Mutations in a minibinder against a Spirochaetia response regulator

The starting design is an 88-residue minibinder that lays its first and fifth helices against the target, a two-component system response regulator from Spirochaetia.

Target sequence: MHQILIVEDDRINSLVLQRFLDSDYSFDVAYSGHQALEYLERKKYDLVLMDINLGDPSLDGVEVLRRYQKTAKNQNTPSIAVTAYAMMGDREKLLAHGFLEYLTKPVDREVLRQNMERILSNPPH

Starting binder sequence: SEEELQMYKDFVKRAKRKPEVFKAVVEVAREVSKNPVPAKDPADFLLKVLKADGLDFLIKVIREAIPKVKNPRLRKSLENRLWALESL

Predicted starting complex, target first:
């Protein structure tokens, strides 16, 4: 069973993502960038679902990705950015930072699951 | 439930950080609740009625608060919140 890390500081948004994964995936939930990095140091994940805004401007989802990509355990672990669509060019910037895919809030369940299945079936490394 | 309680606490905490949203939400909660609830302050009031009346009450309060919020970005934020809650 694939191991997923959900990184989302908002409890309601986190619960929605958890319900969308249901029992089809094994997942851990990080409610902060710091907690996400703790999980990523200790466990190998197959995919990260990453909210960009984690309520801490010094440790957002882009910075979490940058840091875990420097680790041996998760350096090649793909990440899907999940974010509020705010500005033109945000998608291009996030993909340039190394996110494999970009999904806007509110997140559609079937779109999320289709992207997860595609990535997990054909991992980039 | 403990999960539900944590959800209400998080909602109140986040709403307090946005004064226009908080004012609208508390105003509607007082209208919808119809009964006086002894409370130390508006945040305490909101949490108490959420604990008592549950998720359907929260959904109703947010739905009715949306048209009272003038800032479009804050209104959209509430609309997204309503969508998320209705997905649960």
């Amino acid at each position: 069973m694939h191991q997923i890390l959900i990184v989302e500081d908002d409890r309601i948004n986190s619960l929605v993502l958890q319900r969308f994964l249901d029992s089809d995936y094994s997942f851990d939930v990080a409610y902060s960038g710091h907690q996400a990095l703790e999980y990523l140091e200790r466990k190998k994940y197959d995919l990260v679902l990453m909210d960009i805004n984690l309520g801490d401007p010094s440790l957002d989802g882009v910075e979490v990705l940058r840091r875990y990509q420097k680790t041996a355990k998760n350096q090649n672990t793909p990440s899907i950015a999940v974010t509020a669509y705010a500005m033109m060019g945000d998608r291009e910037k996030l993909l340039a930072h190394g996110f494999l895919e970009y999904l806007t809030k509110p997140v559609d369940r079937e779109v999320l699951r289709q992207n997860m299945e595609r990535i997990l079936s054909n991992p980039p490394h | 439930s403990e999960e539900e309680l944590q959800m209400y606490k998080d909602f109140v905490k986040r709403a307090k950080r946005k004064p226009e949203v908080f004012k609208a939400v508390v105003e509607v909660a007082r209208e919808v609740s119809k009964n006086p609830v002894p409370a130390k302050d508006p945040a305490d009031f909101l949490l108490k009625v959420l604990k008592a009346d549950g998720l359907d009450f929260l959904i109703k309060v947010i739905r009715e608060a949306i048209p009272k919020v003038k800032n479009p970005r804050l209104r959209k934020s509430l609309e997204n919140r309503l969508w998320a809650l209705e997905s649960l």

In the binder's first helix, Glu3 and Met7 rest on target Leu15 and Ile12, respectively, while binder Asp10 and Arg14 face the charged stretch of target Asp9, Asp10 and Arg11. The fifth helix and the tail after it cover target Ile12, Leu15, Val16, Phe20 and the loop around Pro106. Every structure and outcome here reflects a computational prediction of the interface, not an experiment. Each variant is compared with the parent sequence, meaning the best design up to that point.

Q: Is the binder predicted to bind the target better with Ala84Leu?

A: No, worse. Binder Ala84, in the fifth helix, only grazes target Ile12, Asn13 and Val16. With leucine, the binder has no reliable placement on the target, perhaps because the space between the helices is too tight for a larger side chain.

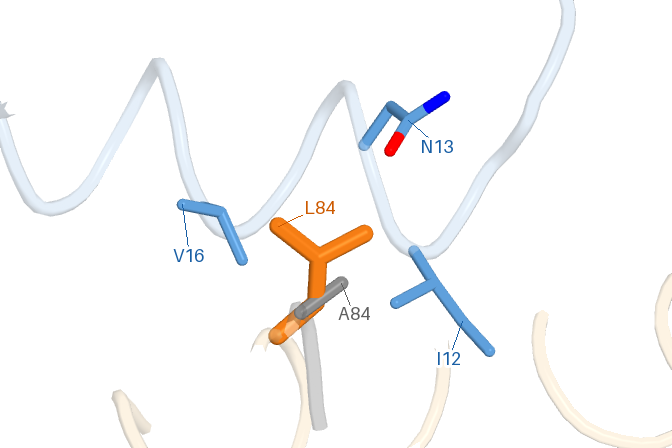
Ala84Leu, with the old side chain in gray, the new one in orange, and target Ile12, Asn13 and Val16 in blue. The close-ups each come from a single predicted structure, whose polar contacts are dashed; the text counts only contacts that most of the models share.

Q: Does Arg14Trp make this a better or a worse binder?

A: A worse binder, by prediction. From the first helix, Arg14 forms salt bridges with target Asp9 and Asp10 and a hydrogen bond to the Asp9 backbone. Tryptophan has no charge to offer this acidic loop, which may be why the binding mode becomes uncertain.

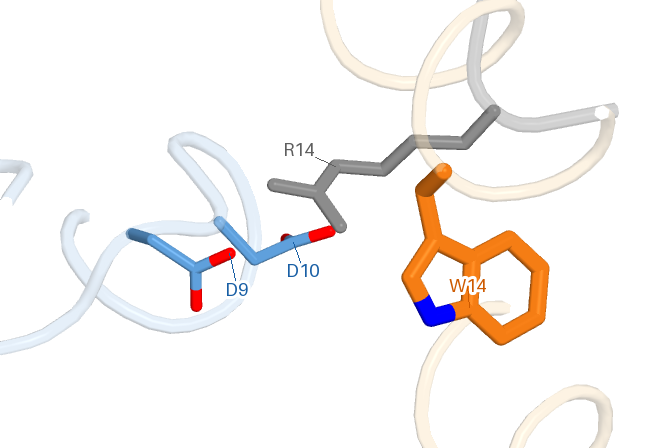
Arg14Trp beside target Asp9 and Asp10.

Q: Should Arg14Phe be considered a gain-of-binding variant?

A: No, it is predicted to lose binding. Phenylalanine can supply neither arginine's salt bridges nor its hydrogen bond, and no convincing complex emerges. An aromatic ring appears to be a poor partner for the target's aspartates.

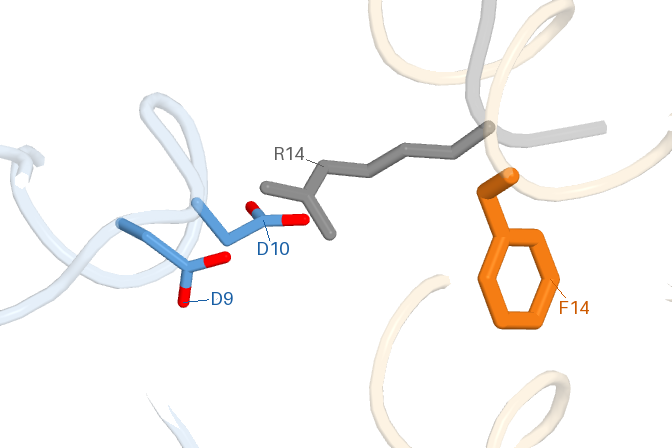
Arg14Phe beside target Asp9 and Asp10.

Q: Compared with the parent sequence, does the Leu85Glu version have improved binding?

A: No, predicted binding has declined. Leu85, in the binder's fifth helix, lies against target Ile12. Glutamate would bring a charge to that hydrophobic contact, a likely reason the variant cannot be placed with confidence.

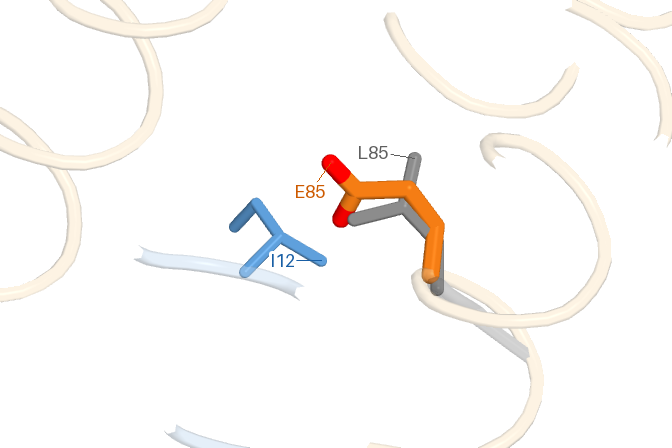
Leu85Glu next to target Ile12.

Q: Does the binder bind the target better with Gln6Lys?

A: Yes, better in the prediction, and the mutation enters the parent sequence. Gln6, in the first helix, only brushes target Arg11, and lysine puts a positive charge near that same positive residue. Like charges ordinarily repel, so the contacts do not explain the gain.

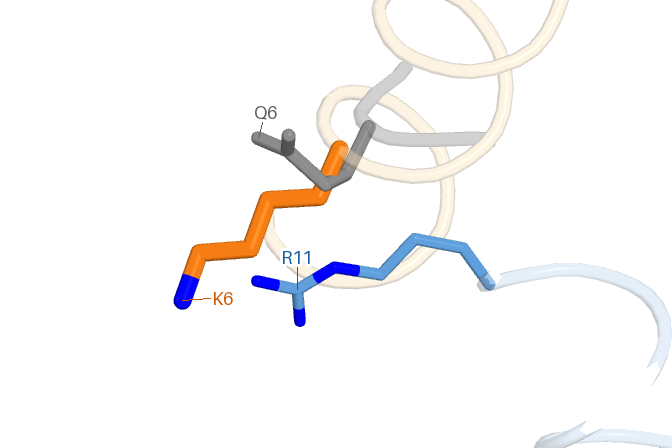
Gln6Lys next to target Arg11.

Q: Does Asp10Arg turn the design into a better or a worse binder?

A: A far worse binder, as modelled. Binder Asp10, in the first helix, leans on target Arg11 and hydrogen-bonds to its backbone, despite lying near the like charge of target Asp10. Reversing the charge might seem helpful, yet it leaves the docking uncertain. Arginine's side chain cannot accept a backbone hydrogen bond, and it may also repel target Arg11.

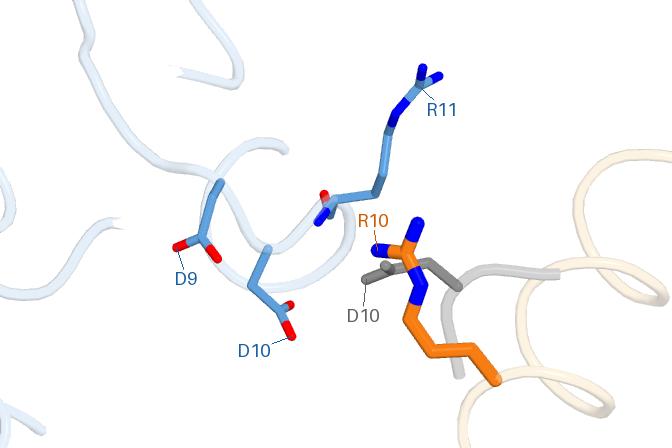
Binder Asp10Arg with target Asp9, Asp10 and Arg11.

Q: Does Leu85Asn count as a gain-of-binding variant?

A: No, it is expected to lose a great deal of binding. Leucine's contact with target Ile12 gives way to a poorly defined complex. Asparagine is neutral, suggesting that a shorter, polar side chain is harmful here even without a charge.

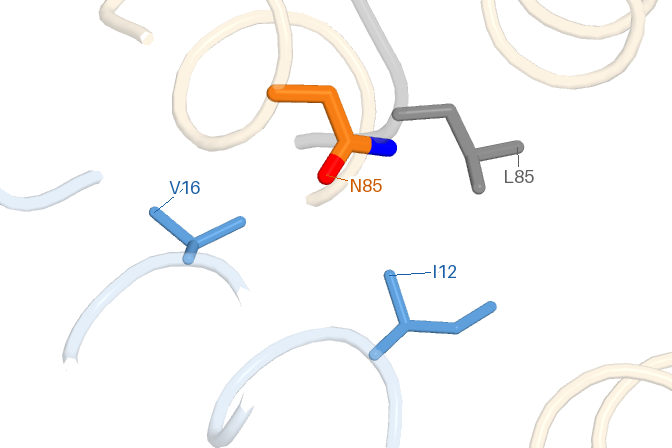
Leu85Asn with target Ile12 and Val16.

Q: Relative to the parent sequence, has binding improved with Leu85Lys?

A: No, computed binding has declined sharply. No dependable arrangement is found once lysine replaces the leucine on target Ile12. Both signs of charge fare badly, which points to a need for hydrophobic packing.

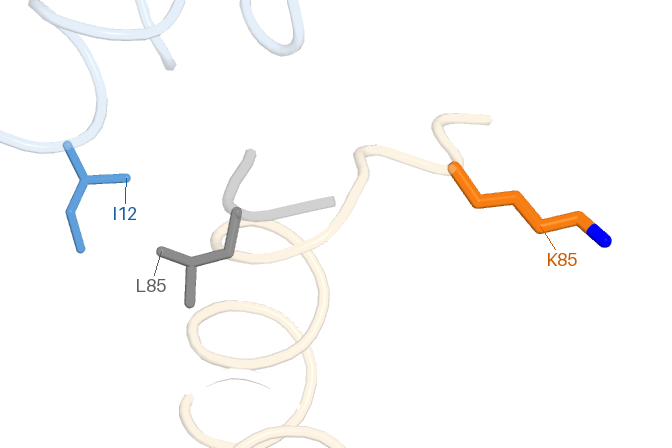
Leu85Lys near target Ile12, with the variant laid onto the earlier design's pose.

Q: Is the target bound better with Arg14Lys?

A: No, predicted binding is worse. Lysine keeps the salt bridges to target Asp9 and Asp10 but loses the hydrogen bond to the backbone of the former and the packing against the latter. Arginine's broad guanidinium group seems to contribute something beyond its charge.

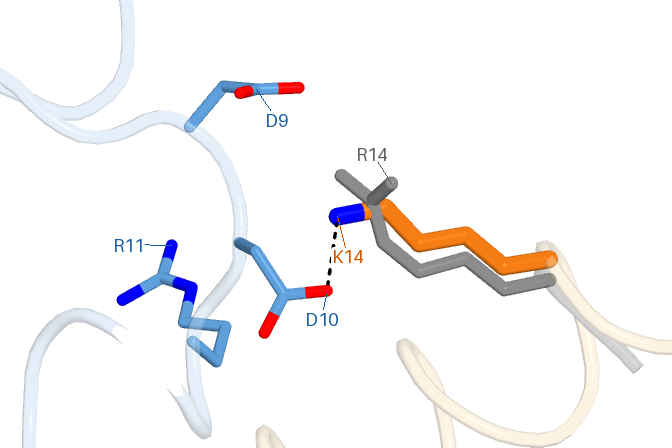
Arg14Lys with target Asp9, Asp10 and Arg11.

Q: Is the design a better or a worse binder with Leu85Pro?

A: A much worse binder, according to the prediction. The variant finds no trustworthy position on the target. Proline lacks leucine's reach toward target Ile12 and has no backbone amide hydrogen, so it may also distort the end of the fifth helix.

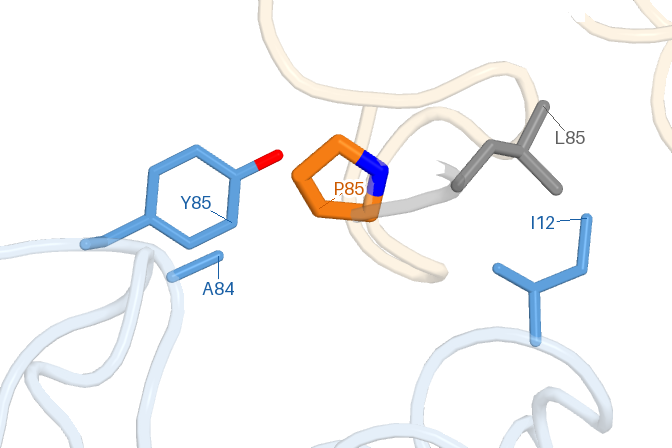
Leu85Pro laid onto the earlier design's pose, with target Ile12, Ala84 and Tyr85.

Q: Should Trp83Ile be considered a gain-of-binding variant?

A: Yes, it gains predicted binding and joins Gln6Lys in the parent sequence. Trp83, in the fifth helix, touches target Phe20 and Pro106, whereas isoleucine keeps only the Pro106 contact. A smaller hydrophobic side chain may let the helix sit more comfortably, though the contacts alone do not show why it helps.

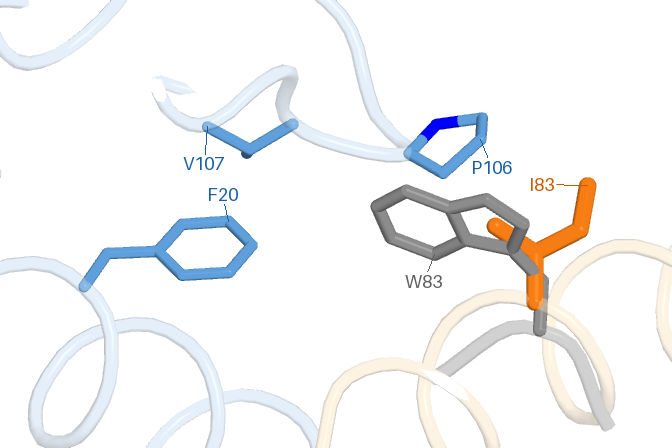
Trp83Ile with target Phe20, Pro106 and Val107.

Q: Against the parent sequence, does the Glu3Ser version show improved binding?

A: No, modelled binding is on a par, and Glu3 stays. Near the start of the first helix, Glu3 rests on target Leu15, which serine scarcely reaches. That contact apparently contributes little.

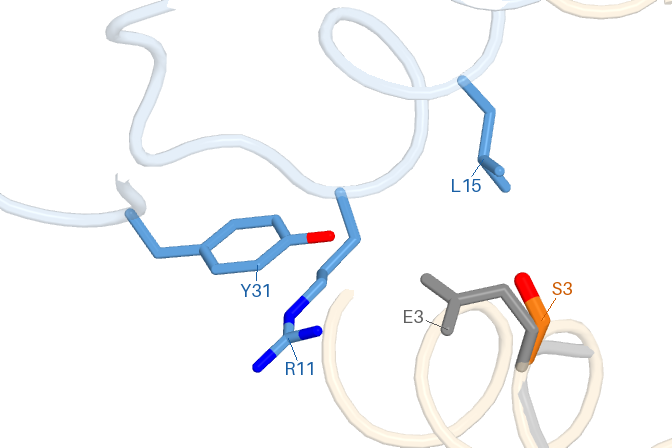
Glu3Ser with target Arg11, Leu15 and Tyr31.

Q: Does the binder hold the target better with Asp10Ser?

A: No, it is predicted to do far worse. Serine still touches target Arg11 but loses the hydrogen bond to its backbone, and binder Arg14 loses its own bond to the backbone of target Asp9. Together with Asp10Arg, this suggests that aspartate's hydrogen bond outweighs any repulsion from target Asp10.

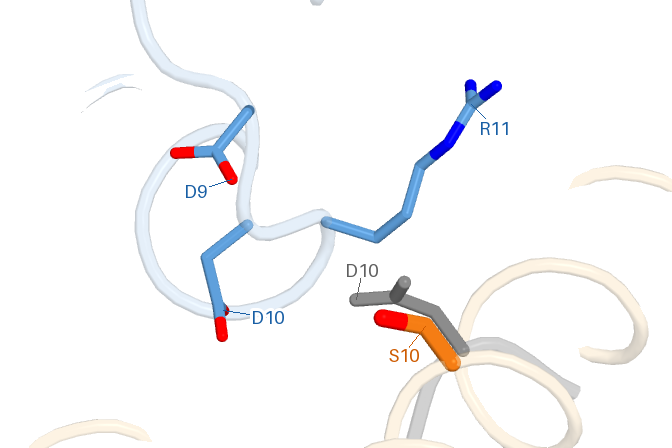
Binder Asp10Ser with target Asp9, Asp10 and Arg11.

Q: Does Ser87Gly yield a better or a worse binder?

A: A far worse one, as computed. Ser87, at the end of the fifth helix, sits against target Val16 and Phe20 in the parent sequence, and with glycine the binder's placement becomes doubtful. Losing the side chain probably removes packing and lets the helix fray.

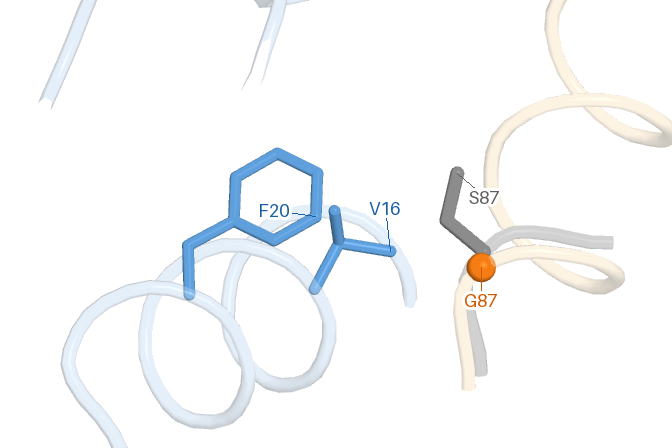
Ser87Gly with target Val16 and Phe20.

Q: Is Arg81Gln a gain-of-binding variant?

A: Yes, it is predicted to gain binding, and it becomes the parent sequence. This fifth-helix position gives up its salt bridge to target Asp10 but stays against target Ile12, and the binder shifts. Binder Lys6 now packs against target Arg11, binder Asp10 meets target Asp10, and binder Arg73 hydrogen-bonds to the backbone of target Lys105.

In exchange, binder Glu3 leaves target Leu15, binder Asp10 stops packing against target Arg11, and binder Arg14 loses its bond to the target Asp9 backbone. The benefit plausibly comes from the new seating as a whole.

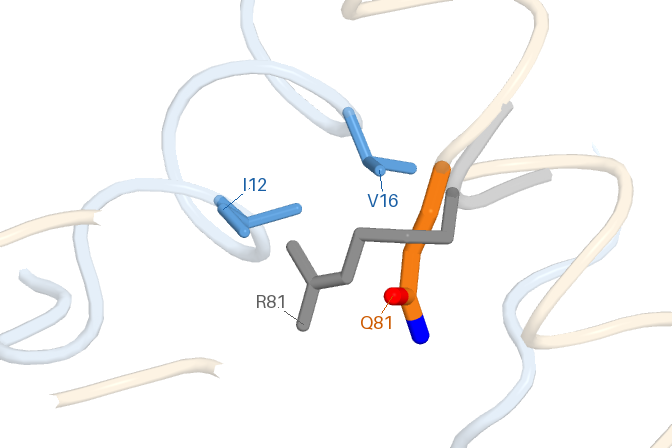
Arg81Gln with target Ile12 and Val16, the old binder laid onto the new pose.

Q: Compared with the parent sequence, has binding improved in the Phe11Ile version?

A: No, predicted binding has fallen steeply. Either side chain reaches target Ile12 from the first helix, but with isoleucine, binder Asp10 loses its packing against target Asp10, and binder Ser87 loses a hydrogen bond to target Arg19. The larger ring may help hold both helices in position.

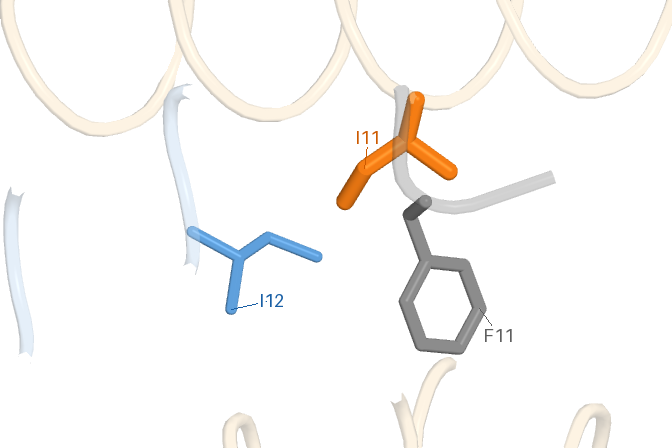
Phe11Ile next to target Ile12.

Q: Does the binder bind the target better with Lys18Gln?

A: Yes, better as modelled, and the mutation is carried forward. Position 18 lies in a binder loop, where neither residue keeps up a contact with the target. Removing a positive charge could act indirectly, but the contacts offer no explanation.

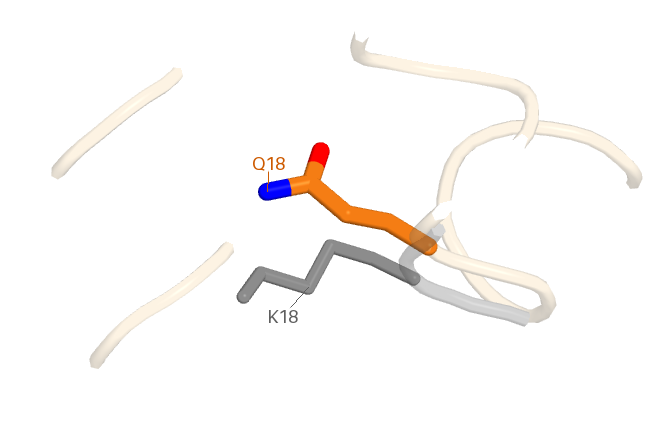
Lys18Gln, with no target residue near enough to be drawn.

Q: Does Ala65Val make the design a better or a worse binder?

A: Neither; predicted binding stays comparable, and the parent sequence keeps Ala65. Neither alanine nor valine consistently reaches the target from this spot in the fourth helix, which seems to tolerate the added bulk.

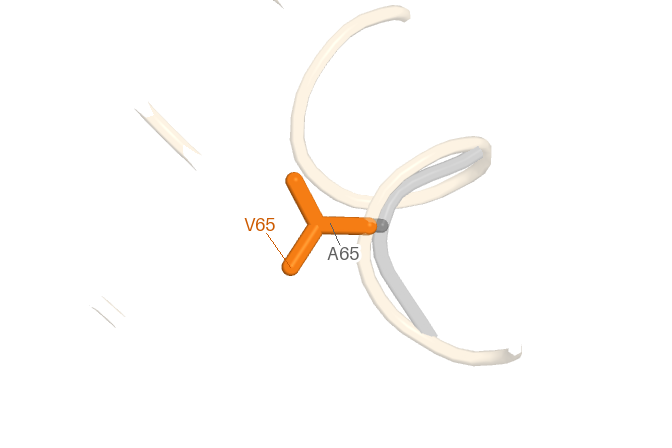
Ala65Val, with no target residue near enough to be drawn.

The best design overall carries Gln6Lys, Lys18Gln, Arg81Gln and Trp83Ile. It is predicted to bind far better than the starting design, and its interface is modelled with confidence.

Final binder sequence: SEEELKMYKDFVKRAKRQPEVFKAVVEVAREVSKNPVPAKDPADFLLKVLKADGLDFLIKVIREAIPKVKNPRLRKSLENQLIALESL

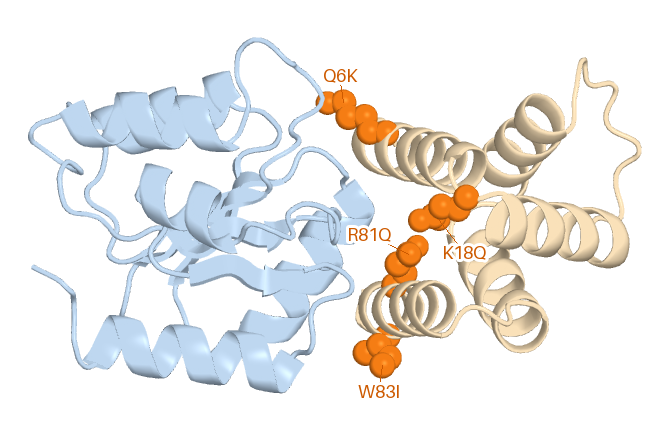
The whole final complex, with the target in pale blue, the binder in pale orange, and side chains that differ from the start as orange spheres.

The predictions favor a binder that covers the target's hydrophobic helix face at Ile12, Leu15, Val16 and Phe20. Binder Met7, Phe11, Asn80, Gln81, Ala84 and Leu88 provide that cover in the final design. Phenylalanine is preferred to isoleucine at position 11, and the small alanine to leucine at 84. Leu85 is worth keeping although it is not among the final contacts, since charged, polar and proline replacements all fare worse in the earlier pose. Position 87 favors serine, which ends up hydrogen-bonded to target Arg19, over glycine.

At the target's charged stretch, the predictions favor specific polar partners: aspartate at binder position 10 for the backbone of target Arg11, and arginine at 14 for target Asp10. Arginine or serine at 10 is best avoided, as is lysine or an aromatic ring at 14. Binder Arg73, Lys76 and Asn80 also engage the target loop from Lys105 to Asp108 through backbone hydrogen bonds and charge pairing, though no variant tests them.

Elsewhere, the predictions prefer glutamine to arginine at binder position 81 and isoleucine to tryptophan at 83, so a salt bridge or a large ring is not always worth preserving. They also favor lysine at 6 and glutamine at 18, for reasons the contacts leave open.